# Reading the interface between a minibinder and an archaeal Toprim protein

Our starting design is a 73-residue helical minibinder, and its target is a Toprim domain-containing protein from Archaea.

Target sequence: MIDAYIEKNLKVPVIVEGAKDSEALRELGFKGKIIVFNSGLSVVAFCEELSYRESRLIILVDFDRTGSILRKRLSSLLSASIQEVDTDLWEYIRGHFPIRTVEELPSIIGLVGKEVQGNHGTRKAPRNKVK

Starting binder: PNFDPFDIVLYLFRRIENGDFAEDEGDGDLLTLSEMIRLARAAAEEEGDDEDIFEYINELEAENRRARRRAAQ

Structure prediction before any mutation:
């Protein structure tokens, strides 16, 4: 699921709630445009600005109650003018992982979606930034 | 000024999530929780908005009653 959205993000922007969420998506391999929701604007004003310049969007805001309300409001407002407003990844993550924010995804994906890497849990993620 | 009731609802739920949902005595410059909830309901009624917003507002009213009960103890 997430790998398909990494590919989709090459052409379709993702809306997140905060800068740390954007950093988490970069850690997961998202390389396309990421738009941080500007809480200094009303939701209506934010959507009007996006409608001027985007035609397809992926919504990936927080997964708590406030994020659920924001996702619904964004989708409702943007669907009037945006060709595609994609909430499927948000719904998938909320239904499968007990997390509050996108910032938490890298940790959870490393624990749950594991491959046959064989690192059965002993270490935390590679800690070093090395460079 | 005509507020979008969803903006008020989002603000108030964020305050609950941050543990910052308590009725203030108010300083004239800031609206109280009760005033904001009334504004959200009035705005939603004026626009004829869908039923989801009223459910959110009802939940916020219930949480405000709980917060007032805690403060009264």
């Amino acid at each position: 699921m997430i790998d398909a959205y990494i590919e989709k993000n090459l052409k379709v922007p993702v809306i997140v709630e905060g800068a740390k969420d954007s950093e988490a998506l970069r850690e997961l391999g998202f390389k396309g445009k990421i738009i941080v929701f500007n809480s200094g604007l009303s939701v209506v004003a934010f959507c009007e600005e996006l409608s001027y310049r985007e035609s397809r969007l992926i919504i990936l805001v927080d997964f708590d109650r406030t994020g659920s309300i924001l996702r619904k409001r964004l989708s409702s407002l943007l669907s009037a003018s945006i060709q595609e407003v994609d909430t499927d990844l948000w719904e998938y993550i909320r239904g499968h992982f007990p997390i509050r924010t996108v910032e938490e995804l890298p940790s959870i994906i490393g624990l749950v979606g594991k491959e046959v890497q064989g690192n059965h849990g002993t270490r935390k993620a590679p800690r070093n930034k090395v460079k | 000024p005509n507020f979008d009731p969803f903006d008020i609802v989002l603000y108030l739920f964020r305050r609950i999530e941050n543990g910052d949902f308590a009725e203030d005595e108010g300083d004239g410059d800031l609206l109280t929780l009760s005033e904001m909830i009334r504004l959200a309901r009035a705005a939603a009624e004026e626009e004829g908005d869908d039923e989801d917003i009223f459910e959110y507002i009802n939940e916020l009213e219930a949480e405000n009653r709980r917060a007032r009960r805690r403060a009264a103890q």

The binder's first helix lays Phe6, Val9, Leu10 and Phe13 against a target helix, around Ile69. Binder Arg14 reaches the target's acidic Glu17 and Asp62, while binder Asp4, Asp52 and Glu59 pair with target Arg73, Lys72 and Arg65, respectively.

All structures and outcomes here are computed, not measured, with each effect coming from a comparison of predicted interfaces. Each variant is built on and judged against the parent sequence, the best design so far, which changes only where stated. Mutations always refer to the binder.

## D7N, V9L, D52E and Y56M

Problem: Binder Asp7 touches target Ser42 and hydrogen-bonds to Val43's backbone. Binder Val9 and Tyr56 rest on target Ile69, and Asp52 pairs with target Lys72. True or false: these four mutations would boost predicted affinity.

Solution: False; predicted affinity goes down. No reliable pose emerges, so we cannot tell which change is responsible.

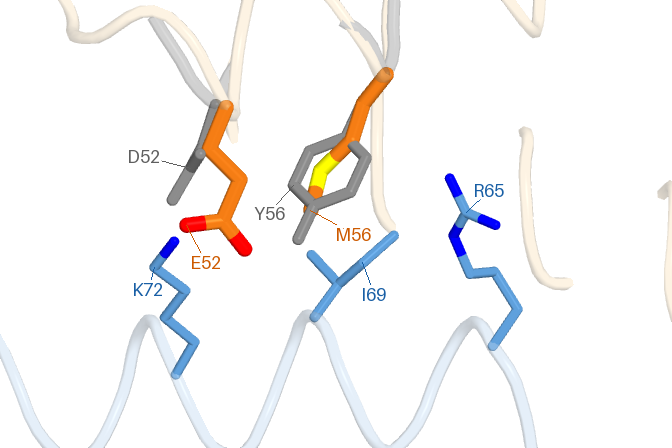
Y56M and D52E on the parent's pose near target Arg65, Ile69 and Lys72, with old side chains gray, new ones orange and target residues blue. These views use one predicted model apiece and draw its polar contacts as dashes; the text goes by what most predictions agree on, which may be fewer bonds.

## D4Y, R14N, D52Y and Y56W

Problem: Binder Asp4, Arg14 and Asp52 all form salt bridges, and Tyr56 contacts target Ile69. What happens to modelled binding if we replace all four?

Solution: It gets weaker, and the binder's placement becomes uncertain. Removing three paired charges at once is a plausible cause.

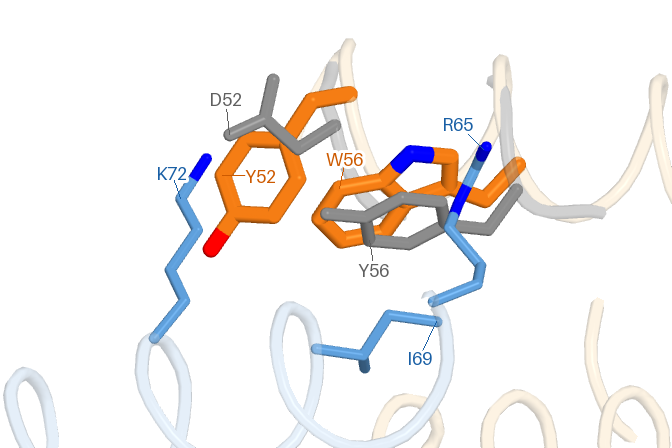
D52Y and Y56W on the parent's pose, beside target Arg65, Ile69 and Lys72.

## F13A

Problem: Binder Phe13 lies against target Arg65 and Ile69. True or false: compared with the parent sequence, F13A changes predicted binding very little.

Solution: False; predicted binding deteriorates, with no dependable pose. Alanine's methyl group probably cannot cover the surface that the ring does.

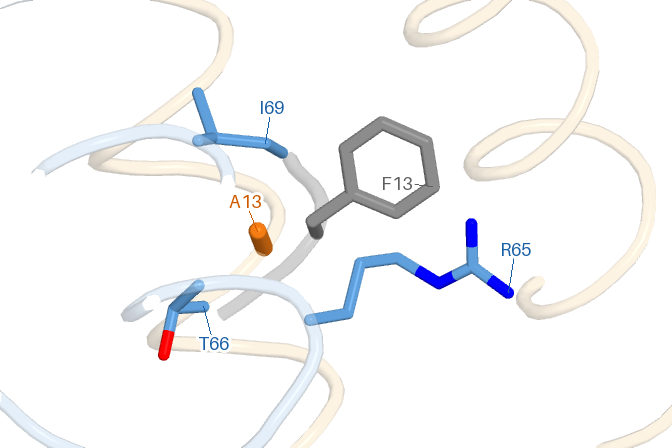
F13A beside target Arg65, Thr66 and Ile69.

## E63D

Problem: Binder Glu63, in the third helix, has no lasting target contact. Does E63D represent an improvement in computed binding?

Solution: No, a regression. The complex is no longer predicted with confidence, which the contacts do not explain.

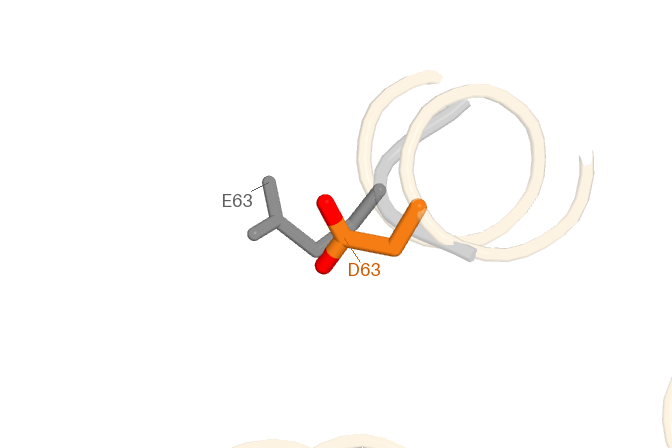
E63D, with no target residue close enough to show.

## N2H, D4T, E17D and E63D

Problem: Binder Asn2 and Glu63 lack steady contacts, and Asp4 pairs with target Arg73. Binder Glu17 hydrogen-bonds to target Arg65 and Thr66, close to the like-charged Asp64. Do these mutations confer improved recognition in the model?

Solution: Yes, predicted recognition improves greatly, and this becomes the parent sequence. Binder Asp17 and Asp63 both form salt bridges with target Arg65, His2 grazes Ser42, and Thr4 gives up Arg73. Binder Phe6 gains target Val43, while Leu10 leaves Ile69.

Surrounding an arginine with carboxylates may help, but no single mutation can take the credit. E63D alone was unfavorable, so context matters.

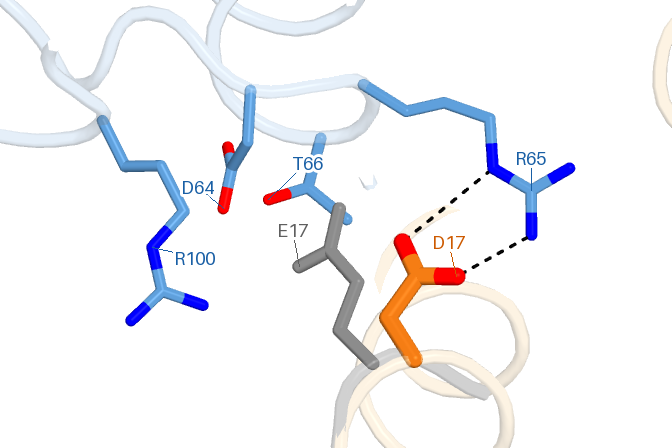
E17D among target Asp64, Arg65, Thr66 and Arg100.

## F3Y

Problem: Binder Phe3 rests on the target loop of Gly40, Leu41 and Ser42. Would F3Y be a gain or a loss for predicted binding?

Solution: A loss. Tyrosine keeps Ser42 and hydrogen-bonds to Gly40's backbone, but no longer packs against Gly40 or Leu41. The new bond apparently does not repay the lost nonpolar contact.

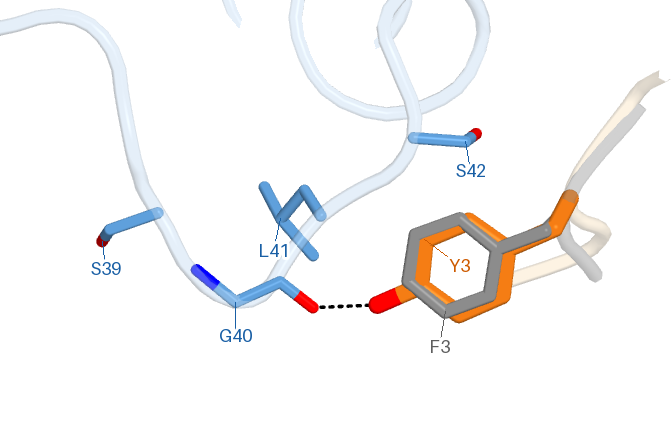
F3Y beside target Ser39, Gly40, Leu41 and Ser42.

## L33M

Problem: Binder Leu33, in the second helix, makes no steady target contact. True or false: L33M would boost predicted affinity.

Solution: True, predicted affinity goes up, and Met33 joins the parent sequence. It makes no steady contact either, but the first helix changes partners. Binder Leu10 trades target Thr66 for Phe37, and Arg14 adds packing against Asp62 and a salt bridge with Asp64. Binder Phe13 and Asp17 let go of target Arg65. The flexible methionine may act indirectly, by changing how the helices settle.

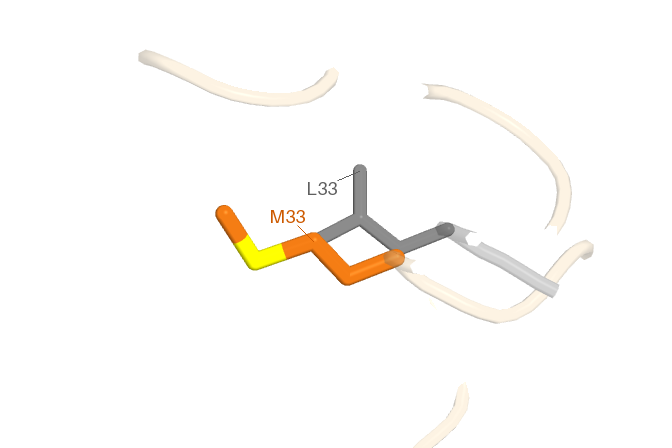
L33M, with the earlier binder overlaid on the variant's pose and no target residue nearby.

## Y56L

Problem: Binder Tyr56 now spans target Arg65 and Ile69. What happens to modelled binding if we go with Y56L?

Solution: It gets much weaker. Leucine reaches only Ile69. Binder Phe13 and Asp63 pick up target Arg65, but Leu10 loses Phe37 and Arg14 stops packing against Asp62. A broad ring seems better suited to covering both target residues.

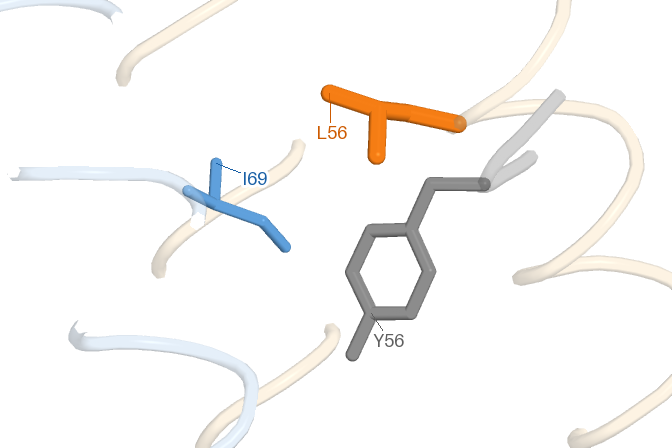
Y56L beside target Ile69, with the earlier binder overlaid on the variant's pose.

## I16L

Problem: Binder Ile16, in the first helix, has no regular target partner. True or false: I16L changes predicted binding very little.

Solution: True. Leucine also stays clear of the target, and the similar size and chemistry probably make the swap harmless. We keep Ile16.

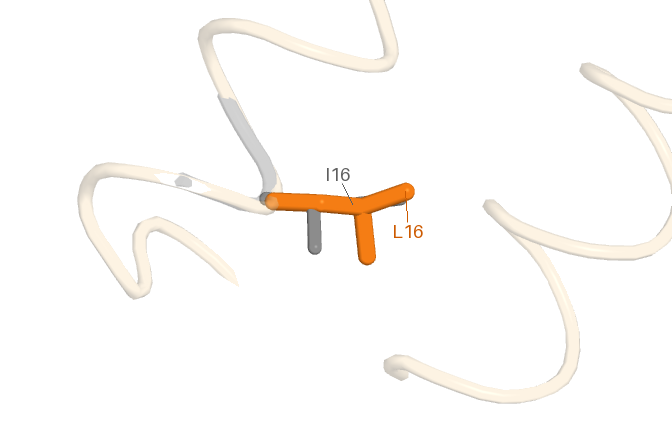
I16L, with no target residue within view.

## F6L, D7Q, F13Q and N18L

Problem: Binder Phe6 covers target Val43, Ile69 and Arg73, and Phe13 covers Thr66 and Ile69. Binder Asp7 holds target Ser42 and Val43, while Asn18 brushes Arg100. Does this variant represent an improvement in computed binding?

Solution: No, a large regression, without a trustworthy pose. Losing two rings around target Ile69 is a likely contributor, though the four effects cannot be separated.

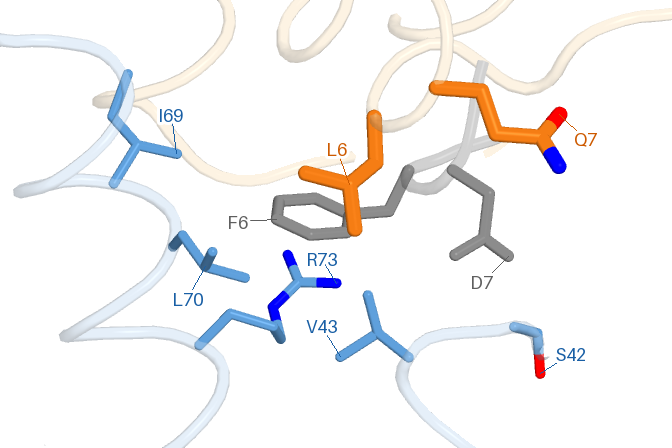
F6L and D7Q on the parent's pose, near target Ser42, Val43, Ile69, Leu70 and Arg73.

## F3I, F6L, D7E and R14Y

Problem: Binder Phe3, Phe6 and Asp7 together cover target Leu41 through Val43. Binder Arg14 pairs with target Glu17, Asp62 and Asp64. Do these mutations confer improved recognition in the model?

Solution: No, predicted recognition worsens sharply, and the binder finds no convincing position. Tyrosine cannot supply a positive charge to the acidic pocket, but the other three changes may matter too.

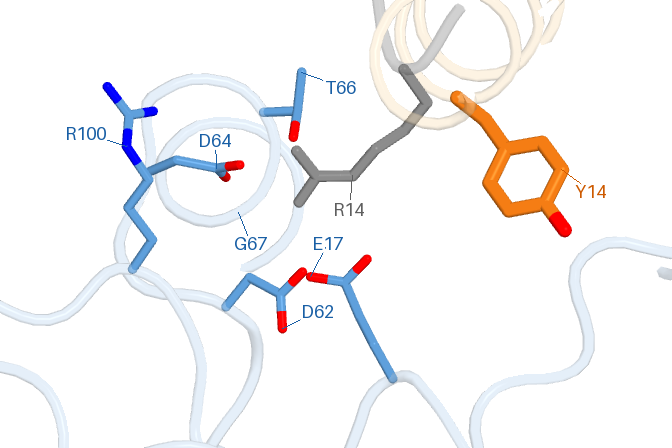
R14Y among target Glu17, Asp62, Asp64, Thr66 and Arg100.

## F13A in the current parent sequence

Problem: Binder Phe13 now lies on target Thr66 and Ile69. In this setting, would F13A be a gain or a loss for predicted binding?

Solution: A heavy loss, again with an uncertain pose. The same single mutation hurts in two backgrounds, which strongly suggests that this spot needs the ring's bulk.

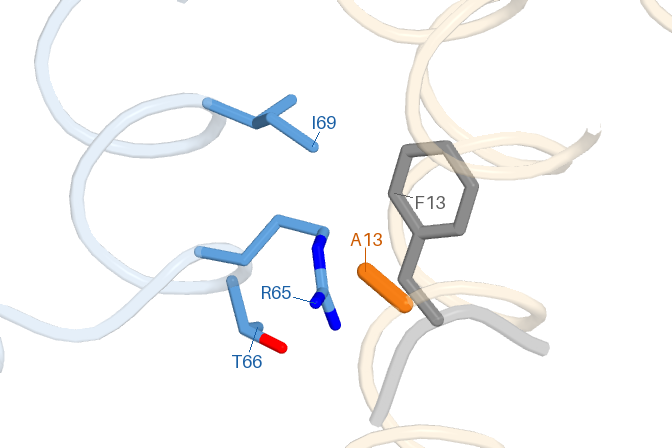
F13A next to target Arg65, Thr66 and Ile69.

## F3E, N18D, D52E and E55P

Problem: Binder Phe3 contacts target Leu41 and Ser42, and Asp52 pairs with Lys72. Binder Asn18 and Glu55 just reach target Arg100 and Arg65, respectively. True or false: these mutations would boost predicted affinity.

Solution: False; predicted affinity falls steeply, and no pose is reliable. Proline may disrupt the third helix, and glutamate is probably a poor partner for target Leu41.

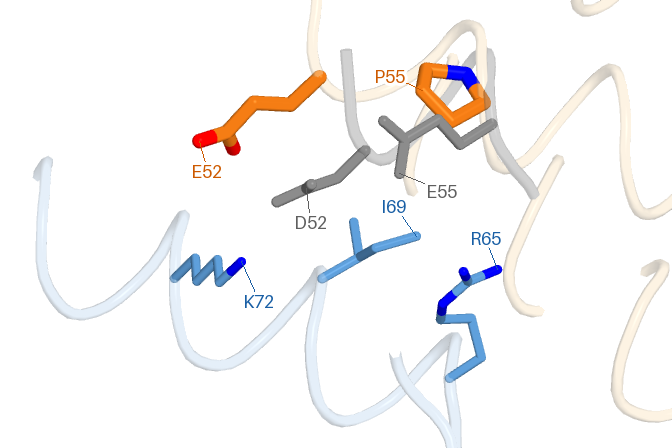
D52E and E55P on the parent's pose, near target Arg65, Ile69 and Lys72.

## R14I, D50N, Y56F and E59Q

Problem: Binder Arg14 occupies the acidic pocket, Tyr56 and Glu59 both engage target Arg65, and Asp50 has no steady partner. What happens to modelled binding with these four mutations?

Solution: It gets far weaker. Binder Ile14 retains only target Thr66, Gln59 loses Arg65, and Asn50 remains unengaged. Binder Phe56 keeps the tyrosine's contacts and adds target Ser68, so the lost salt bridges are the likelier explanation.

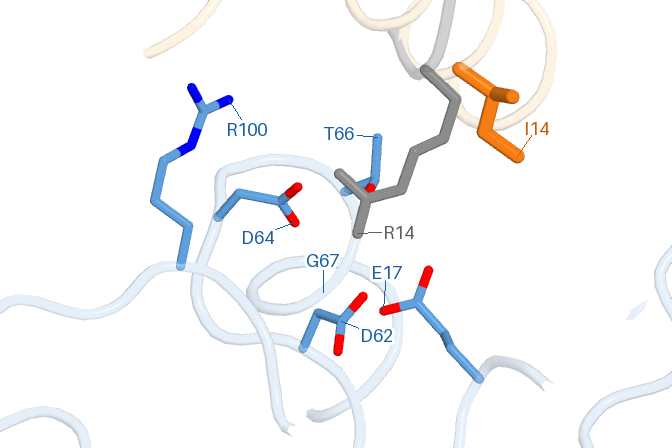
R14I among target Glu17, Asp62, Asp64, Thr66 and Arg100.

## V9I

Problem: Binder Val9 touched target Ile69 at the start but no longer does so steadily. True or false: V9I changes predicted binding very little.

Solution: True. The extra carbon creates no lasting contact, presumably because this position now lies off the interface. Val9 stays.

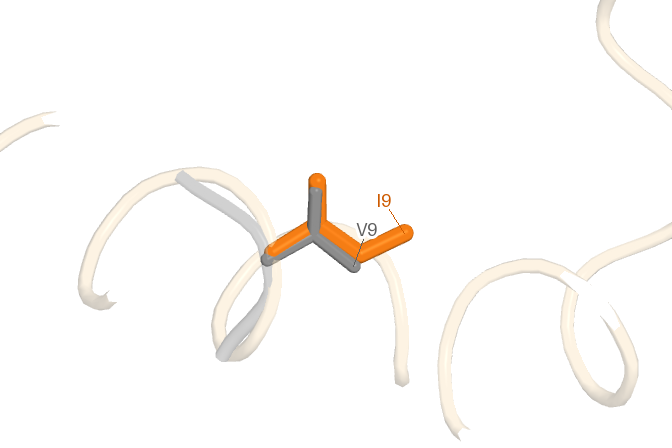
V9I, with no target residue near enough to draw.

## H2R, F3W, D52N and I53T

Problem: Binder His2 has a backbone hydrogen bond with target Ser42, and Phe3 lies on Leu41 and Ser42. Binder Asp52 pairs with target Lys72, and Ile53 touches Ile69. Does this variant represent an improvement in computed binding?

Solution: No, a major regression, with the placement unresolved. Tryptophan might crowd the target loop, while the third helix loses both a charge and nonpolar surface.

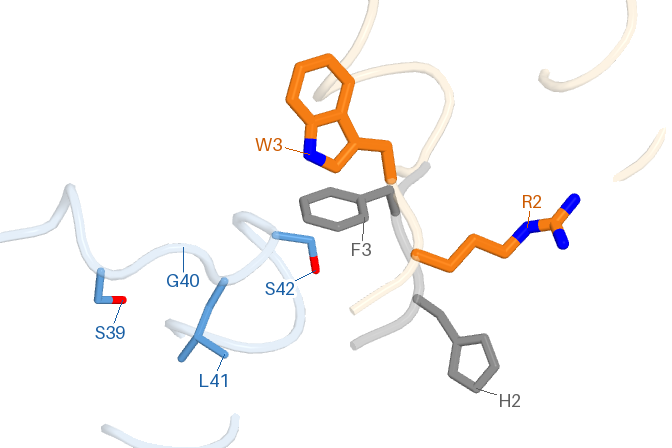
F3W and H2R beside target Ser39, Gly40, Leu41 and Ser42.

## N58D

Problem: Binder Asn58, in the third helix, makes no persistent target contact. Does N58D confer improved recognition in the model?

Solution: No, predicted recognition worsens greatly. Asp58 finds no partner, yet the pose shifts. Binder Leu10 trades target Phe37 for Ile69, Phe13 trades Thr66 for Arg65, and Arg14 stops packing against Asp62. Binder Asp17 regains target Arg65. The contacts do not reveal why the added charge causes this movement.

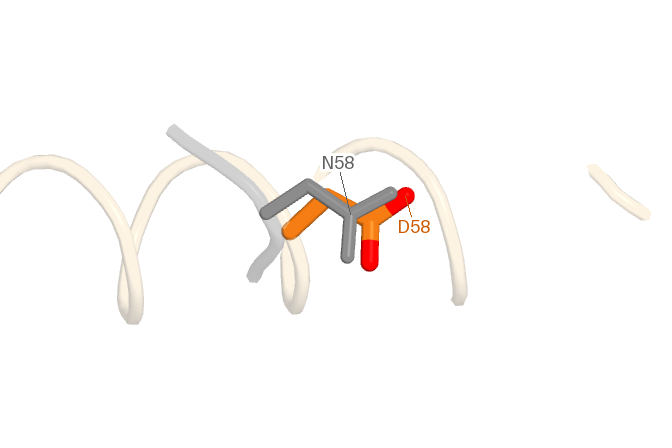
N58D, with the earlier binder overlaid on the variant's pose and no target residue nearby.

## P1M, F6E, E47Q and E59D

Problem: Binder Pro1 skims target Leu41 and Ser42, and Phe6 covers Val43, Ile69 and Arg73. Binder Glu47 and Glu59 pair with target Arg73 and Arg65, respectively. Would these mutations be a gain or a loss for predicted binding?

Solution: A large loss. Binder Glu6 forms a salt bridge with target Arg73 but abandons Val43 and Ile69. Met1 and Gln47 make no steady contacts, while Asp59 keeps its pairing. Binder Leu10 also exchanges target Phe37 and Leu70 for Ile69. The new salt bridge probably cannot make up for the lost packing and the loss of Glu47's charge.

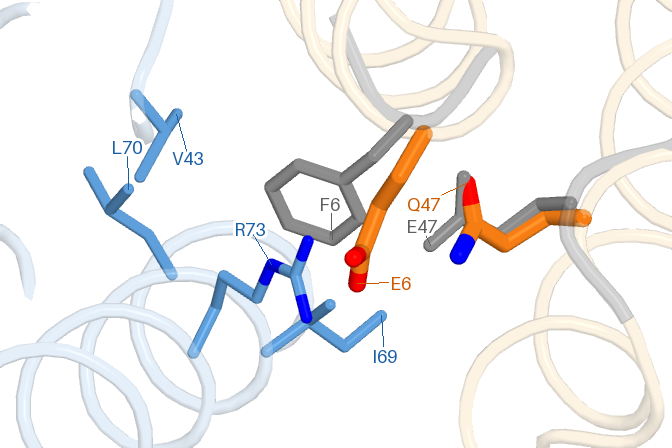
F6E and E47Q near target Val43, Ile69, Leu70 and Arg73.

## D52E

Problem: Binder Asp52 pairs with target Lys72. True or false: D52E alone would boost predicted affinity.

Solution: False; predicted affinity stays about level. The longer glutamate gives up Lys72 but hydrogen-bonds to target Ser68 and leans on Ile69, apparently an even trade. This suggests that D52E alone does not explain the earlier losses that included it. Asp52 stays.

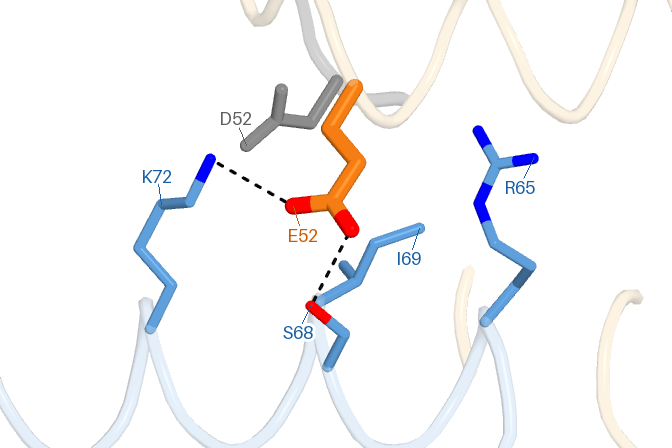
D52E among target Arg65, Ser68, Ile69 and Lys72.

## The final design and what the target wants

The best design carries N2H, D4T, E17D, L33M and E63D. Its interface is modelled with confidence, and it is predicted to bind far better than the starting design.

Final binder: PHFTPFDIVLYLFRRIDNGDFAEDEGDGDLLTMSEMIRLARAAAEEEGDDEDIFEYINELEADNRRARRRAAQ

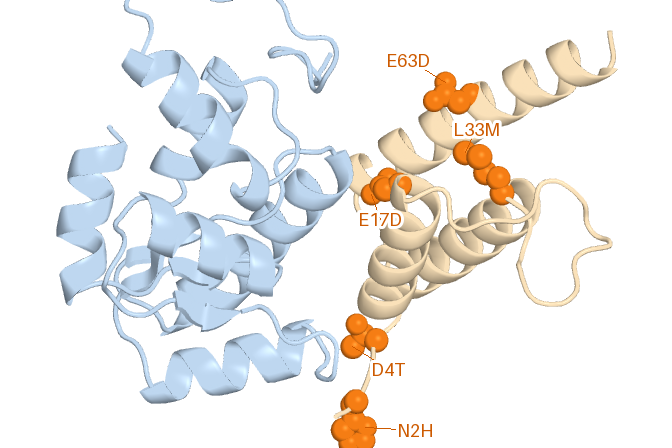
The final complex, with the target pale blue, the binder pale orange and side chains that differ from the start as orange spheres.

The predictions favor large nonpolar side chains around target Ile69, supplied by binder Phe6, Phe13, Ile53 and Tyr56. Single mutations support the rings at positions 13 and 56 most directly. Nearby, binder Leu10 reaches target Phe37 and Leu70. Along the target's Leu41 to Val43 stretch, binder position 3 prefers phenylalanine to tyrosine, and His2 and Asp7 contribute hydrogen bonds.

Around this core, the predictions favor complementary charges, though the evidence comes mostly from combined mutations. Binder Arg14 serves target Glu17, Asp62 and Asp64, while binder Glu47, Asp52 and Glu59 meet target Arg73, Lys72 and Arg65. Position 52 also tolerates glutamate, and positions 9 and 16 accept the conservative swaps tried.

The models argue against shrinking the aromatic residues, removing paired charges, or giving up nonpolar packing for one polar bond. They also warn against assuming that a residue without target contacts is free to change: methionine at binder position 33 helps predicted binding, whereas aspartate at position 58 harms it badly.